# Nanobody edits against a DUF1816 protein

The target is a DUF1816 domain-containing protein from Oscillatoriophycideae.

Target sequence: MAQKPWWVRIQTLDPLCTYYFGPFDTKIEALMAQFGYIEDLEAENAQGIQVVIDQFSPKELTICEDVDSVVTS

Starting nanobody (the binder), numbered sequentially: QVQLQESGGGLVQAGGSLRLSCAASGRTDSIDPVGWFRQAPGTEREFVAAIGWRSGRTYYADSVKGRFTISIDKAKNTVYLQMNSLKPEDTAVYYCAALLRGPGGEFPLYWGQGTQVTVSS

Predicted complex (target, then binder):
């Protein structure tokens, strides 16, 4: 019986996005895989990269918000 | 299939240094990244360091930053971990790990057999 899969969730502030990469069978596989995803986002000049590895169940793999609709101050 | 062979472990006094090697063989054209994990008795295997096979970028656990240096010799398919300023809490079996990048992703993770590092106080 398959274990609940692991995902790499990466959130950025510019652009304001959430990405889910996976699924992975183990936490350690996700941990090793995260570095390539971080490098890809850095190469695209993403800012504010935050990474969480957990057993998510994402319905959408990429969720981005319009910067104008988020910036109110 | 990838096979990983660690070497260089041993007994060392606190403050000393060791260099670990991880030689990769087999389908090495698809590995990225390669790294080191360690496991002390009664604990979970924990991340130590990784290096991007393509990029050469290095990543370290906070507990080893400034003391450990990971490097790669692509011509020899070998990754090194230079461990300086060793502490008794660094005592563990050190495992080399490599993520194999297949057509659909980086799922298969391959492990070496481990090499013991013992740091005496």
């Amino acid at each position: 019986m398959a274990q609940k899969p692991w995902w790499v969730r990466i959130q950025t502030l510019d652009p304001l996005c959430t990405y889910y990469f996976g699924p992975f069978d183990t936490k350690i596989e996700a941990l090793m895989a995260q570095f390539g995803y971080i490098e890809d986002l850095e190469a695209e000049n993403a800012q504010g990269i935050q990474v969480v590895i957990d057993q998510f169940s994402p319905k959408e793999l990429t969720i981005c918000e319009d910067v104008d609709s988020v910036v109110t101050s | 299939q990838v096979q990983l062979q660690e070497s260089g472990g041993g007994l060392v006094q606190a403050g000393g240094s060791l260099r670990l090697s991880c030689a990769a063989s087999g389908r090495t054209d698809s590995i990225d990244p390669v790294g080191w994990f360690r496991q002390a008795p009664g604990t979970e295997r924990e991340f130590v360091a990784a290096i991007g096979w393509r990029s050469g970028r290095t990543y370290y656990a906070d507990s080893v930053k400034g003391r450990f240096t990971i490097s790669i010799d692509k011509a020899k398919n070998t990754v090194y971990l230079q461990m300086n300023s060793l502490k008794p809490e660094d005592t563990a079996v050190y495992y080399c790990a490599a993520l194999l990048r297949g057509p659909g992703g980086e799922f298969p993770l391959y492990w070496g057999q481990g090499t013991q590092v013992t740091v005496s106080s």

All structures and binding effects described here are computed predictions, not measurements.

## CDR1 and its neighbors

Problem: True or false: P33S + G35L boosts predicted affinity over the starting design, our first template.

Solution: False; it falls sharply. In the template, the binder's Pro33 rests against target Met32, which the binder's Gly35 just grazes. The variant has no reliable pose, possibly because leucine crowds a space suited to glycine.

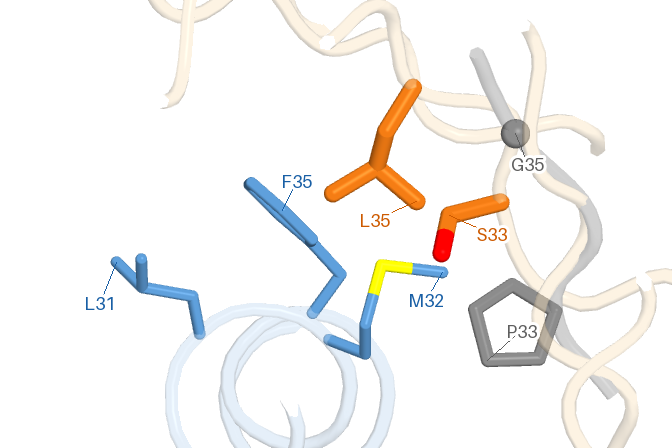
P33S + G35L near target Leu31, Met32 and Phe35, with old side chains gray, new ones orange and target residues blue. In every panel, a dashed line is a polar contact in that particular model; the description keeps to bonds found in a majority of the models.

Problem: Rank G35A + L109Y against the template for predicted binding.

Solution: The template is stronger. The binder's Ala35 meets target Met32, but its Tyr109 lacks leucine's contact with target Glu29. The pose shifts, and binder Tyr59 loses its hydrogen bond to target Glu39. Added bulk may displace the binder.

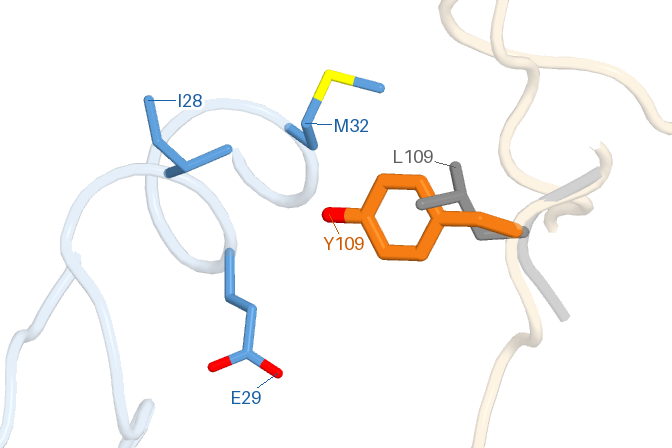
L109Y near target Ile28, Glu29 and Met32, with the old binder superimposed on the new pose.

## CDR2 and the target's acidic patch

Problem: Which way does predicted binding move with P33L + Y59R + L99I + E106V?

Solution: Downward. Three edits replace binder residues that touch the target: Pro33 on Met32, Tyr59 on Phe35 and Glu39, and Leu99 on Met32 and Ala33. No dependable pose emerges, so the cause stays open.

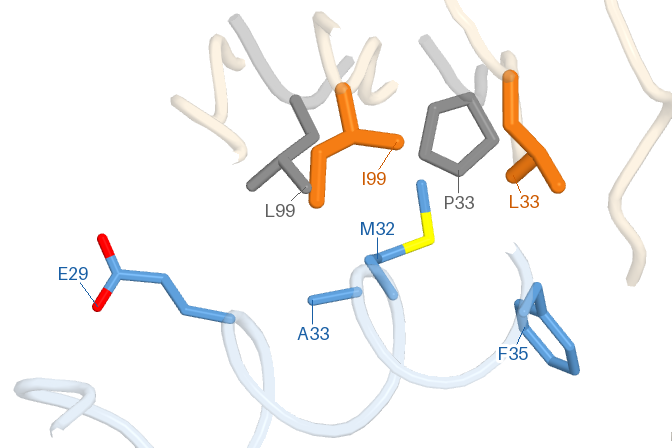
L99I and P33L near target Glu29, Met32, Ala33 and Phe35.

Problem: Is G35I + R57N + Y59R + F107Y predicted to harm or help the complex?

Solution: It is very harmful, leaving no trustworthy pose. Neutral asparagine cannot reproduce the salt bridge from binder Arg57 to target Glu42. This is also the third losing variant to enlarge the binder's Gly35, suggesting little room there.

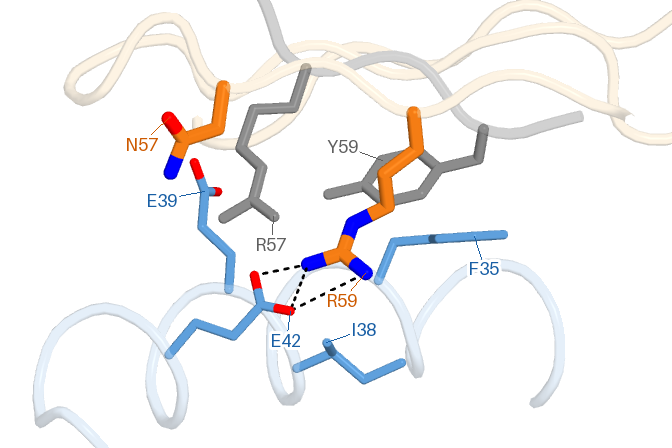
Y59R and R57N near target Phe35, Ile38, Glu39 and Glu42.

Problem: In your opinion, does Y59R + L99V + E106T + F107L push predicted affinity up or down?

Solution: Down, although the binder's Arg59 forms a salt bridge with target Glu39 and its Thr106 hydrogen-bonds to target Tyr37. The shorter binder Val99 loses target Ala33. New polar bonds may not repay lost packing and the missing ring at binder position 59.

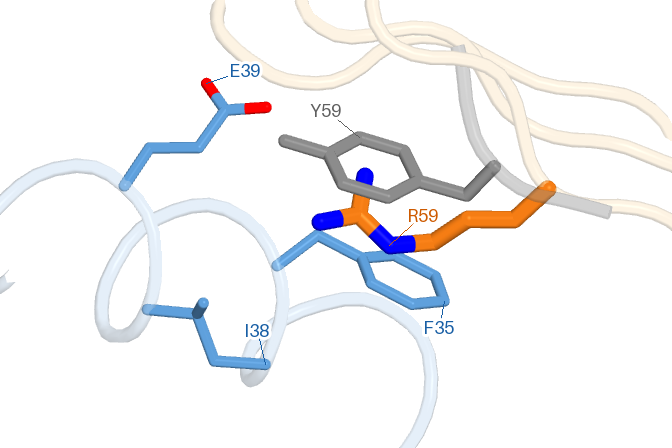
Y59R near target Phe35, Ile38 and Glu39.

Problem: Explain what Y59W + G102L does to predicted binding.

Solution: It enhances binding, and this variant becomes the template. The binder's Trp59 gives up tyrosine's hydrogen bond but lies against target Phe35 and Glu39. Binder position 102 makes no lasting contact either way, so the broader ring is the likelier, though unproven, cause.

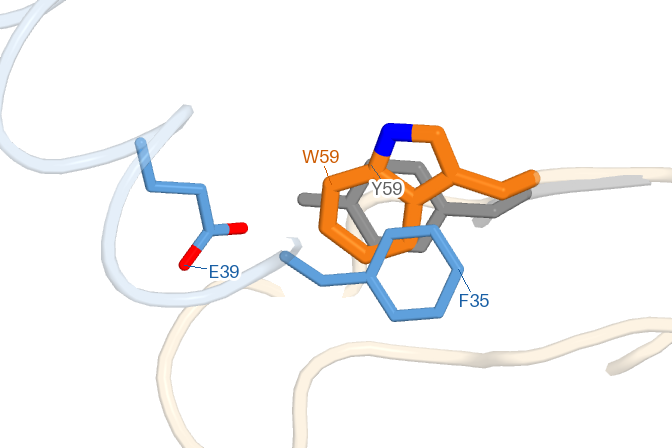
Y59W near target Phe35 and Glu39.

## CDR3 and the surrounding loops

Problem: True or false: R54N + F107Y raises predicted affinity.

Solution: False; it stays about level, and the template remains. The binder loses the salt bridge from its Arg54 to target Glu39. Its Tyr107 keeps phenylalanine's contact with target Tyr37 but not with Phe24. Neither lost contact seems essential.

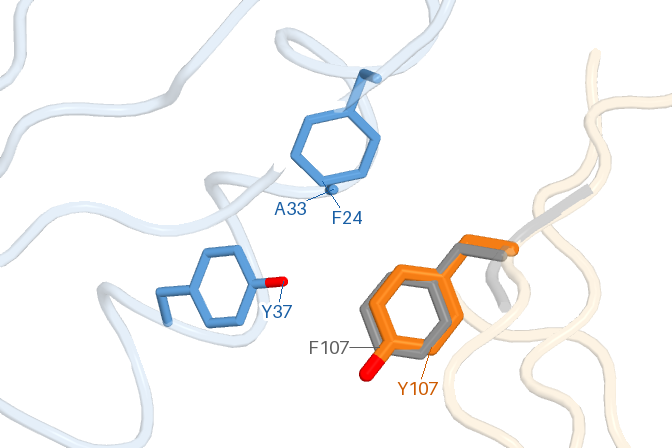
F107Y near target Phe24, Ala33 and Tyr37.

Problem: Which is predicted to bind more strongly, V34D + A98Y + F107W + L109V or the template?

Solution: Neither, so the template stays. Binder positions 34 and 98 still only brush target Met32. The binder's Trp107 trades target Phe24 for Gly36, while its smaller Val109 loses target Ile28. Gains and losses here and elsewhere may cancel.

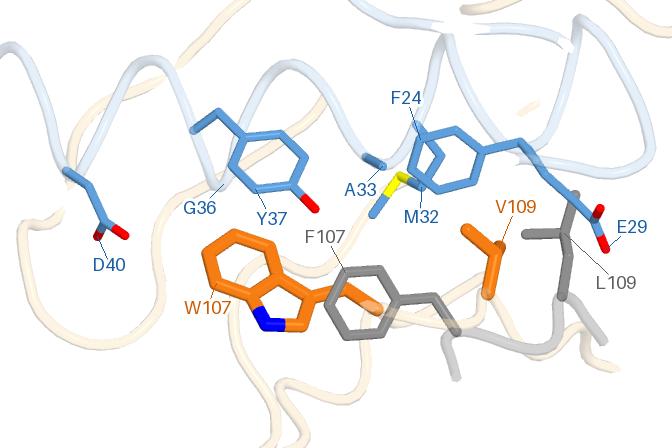
F107W and L109V near target Phe24, Glu29, Met32, Gly36 and Tyr37.

Problem: In which direction does R57Q + L99K move predicted binding?

Solution: It stays roughly flat, and neither edit is kept. The binder's Gln57 gives up the salt bridge to target Glu42, and its Lys99 holds target Ala33 but loses Met32. A new salt bridge between binder Arg101 and target Asp40 may compensate.

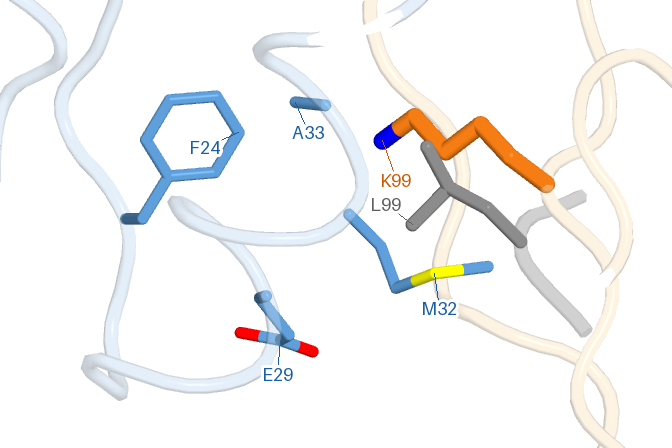
L99K near target Phe24, Glu29, Met32 and Ala33.

Problem: Is W59S + L99I harmful or helpful to the modelled complex?

Solution: Severely harmful, with no convincing pose. Serine is probably too small to cover target Phe35 as the binder's Trp59 does. Isoleucine also branches closer to the backbone than binder Leu99, which may spoil the fit against target Met32 and Ala33.

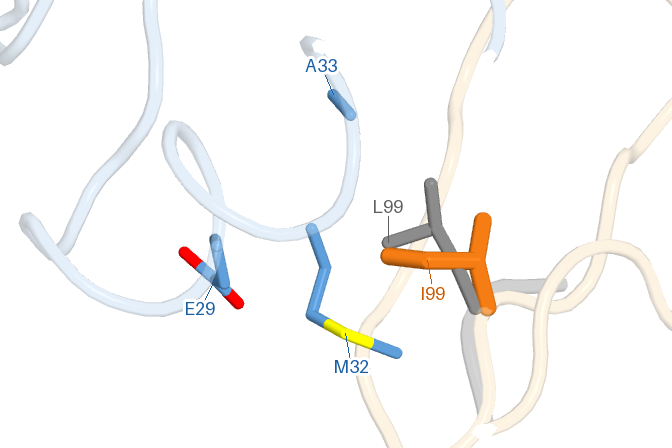
L99I near target Glu29, Met32 and Ala33, with the variant superimposed on the earlier pose.

Problem: Would you say R57H + L109I pushes predicted affinity up or down?

Solution: Far down. The binder's His57 only skims target Glu42, losing the salt bridge, while its Ile109 touches target Ile28, Glu29 and Met32 just as leucine does. The glutamine variant loses that bridge without penalty, so contacts do not fully explain this drop.

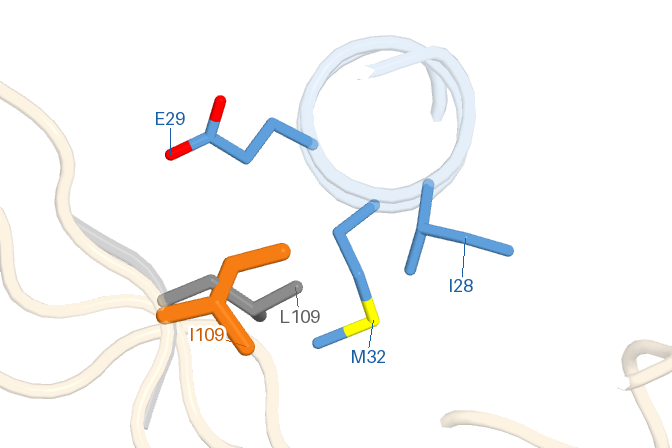
L109I near target Ile28, Glu29 and Met32.

## Around the target's Met32 and Phe35

Problem: Explain how P33N + G52L affects predicted binding.

Solution: It strengthens binding, giving a new template. The binder's Asn33 replaces proline's packing with a hydrogen bond to the backbone of target Met32. Its Leu52 reaches target Phe35 and Glu39, plausibly filling space that glycine leaves empty. Binder Arg101 also pairs with target Asp40. Neither edit can be credited alone.

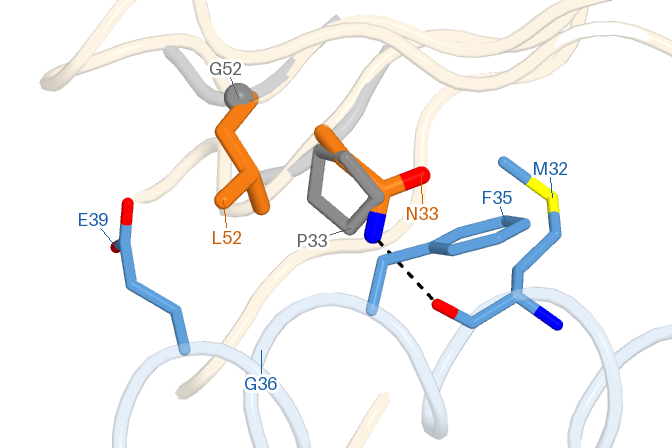
P33N and G52L near target Met32, Phe35, Gly36 and Glu39.

Problem: True or false: D32G + A50L + A97V + R101I boosts predicted affinity.

Solution: False; it drops steeply. The binder's Ile101 cannot keep arginine's salt bridge to target Asp40, and its Gly32 loses a faint contact with target Gly36. Binder Leu50 and Val97 both meet target Met32, but may overfill places where alanine fits.

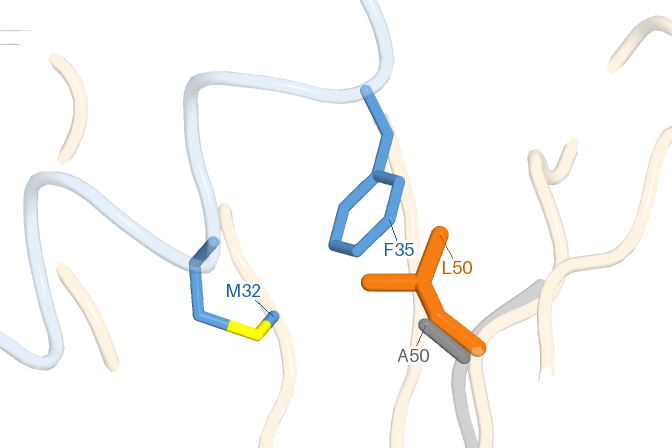
A50L near target Met32 and Phe35.

Problem: Rank A97G + L99Q and the template by predicted binding.

Solution: The template is far stronger. The binder's Gly97 nearly loses alanine's contact with target Met32. Its Gln99 keeps leucine's contacts and adds hydrogen bonds to the backbone of target Glu29 and Ala33. These may not repay the cost of removing water from an amide.

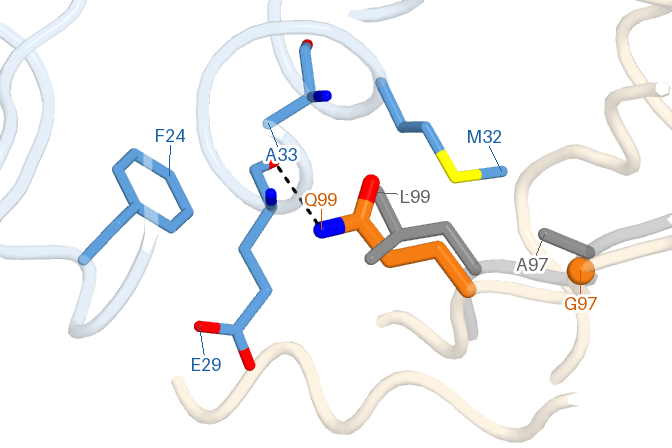
L99Q and A97G near target Phe24, Glu29, Met32 and Ala33.

## The CDR loops at the rim

Problem: Where does predicted binding go with S55E + G104T + F107H + P108L?

Solution: Upward, and this variant becomes the template. The binder's Glu55 replaces serine's hydrogen bond to target Glu39 with a close approach of like charges, normally unfavorable. However, binder Arg57 now forms a salt bridge to that glutamate, and binder Arg101 leans on target Tyr37, which may explain the gain. The binder's His107 retains phenylalanine's contacts, while its Thr104 and Leu108 make no steady ones.

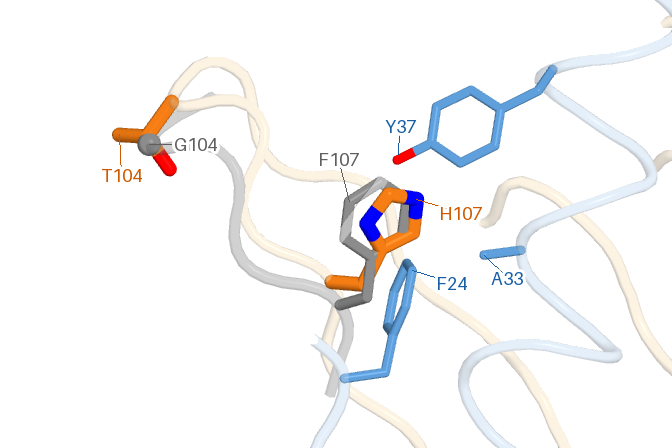
F107H and G104T near target Phe24, Ala33 and Tyr37.

Problem: Is N33T + W59Y expected to harm or help the complex?

Solution: It harms it, so the template stands. The binder's Thr33 touches target Met32 but lacks asparagine's backbone hydrogen bond, and its Tyr59 meets target Phe35 with a smaller ring. Either could contribute, as could lost contacts from binder Ala97 and His107.

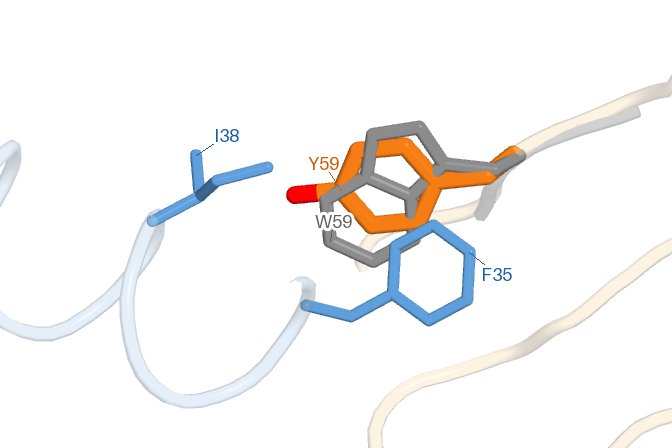
W59Y near target Phe35 and Ile38.

## The whole interface

The best design carries P33N + G52L + S55E + Y59W + G102L + G104T + F107H + P108L. It has a confidently modelled interface and is predicted to bind far better than the start.

Final sequence: QVQLQESGGGLVQAGGSLRLSCAASGRTDSIDNVGWFRQAPGTEREFVAAILWREGRTWYADSVKGRFTISIDKAKNTVYLQMNSLKPEDTAVYYCAALLRLPTGEHLLYWGQGTQVTVSS

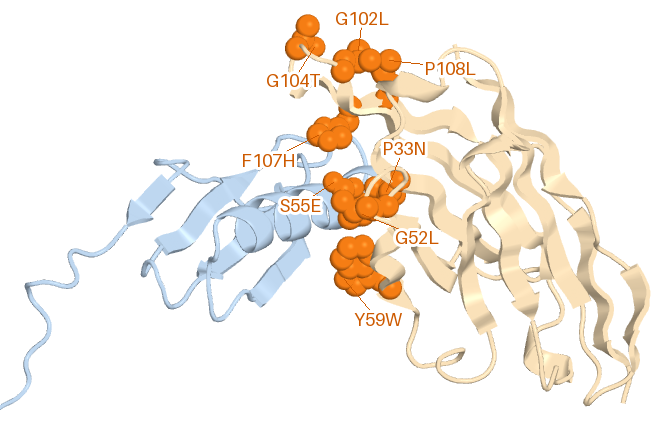
The final complex, with the target pale blue, the binder pale orange and changed side chains as orange spheres.

The predictions favor nonpolar cover over the target's helical face. The binder's Phe37, Ala97, Leu99 and Leu109 surround target Met32, and its Trp111 meets target Ile28. Its Phe47, Ala50, Leu52 and Trp59 enclose target Phe35. Binder Asn33 adds a hydrogen bond to the target's backbone.

At the edges, they favor arginine at binder positions 57 and 101, facing target Glu39, Glu42 and Asp40, although a variant with Gln57 holds level. Binder position 107 accepts various aromatic rings beside target Tyr37.

They disfavor variants that enlarge the binder's Gly35 or Ala50, resize its Ala97, put arginine or serine at its position 59, or put isoleucine, valine or glutamine at its position 99. Because every variant combines edits, these preferences remain inferences.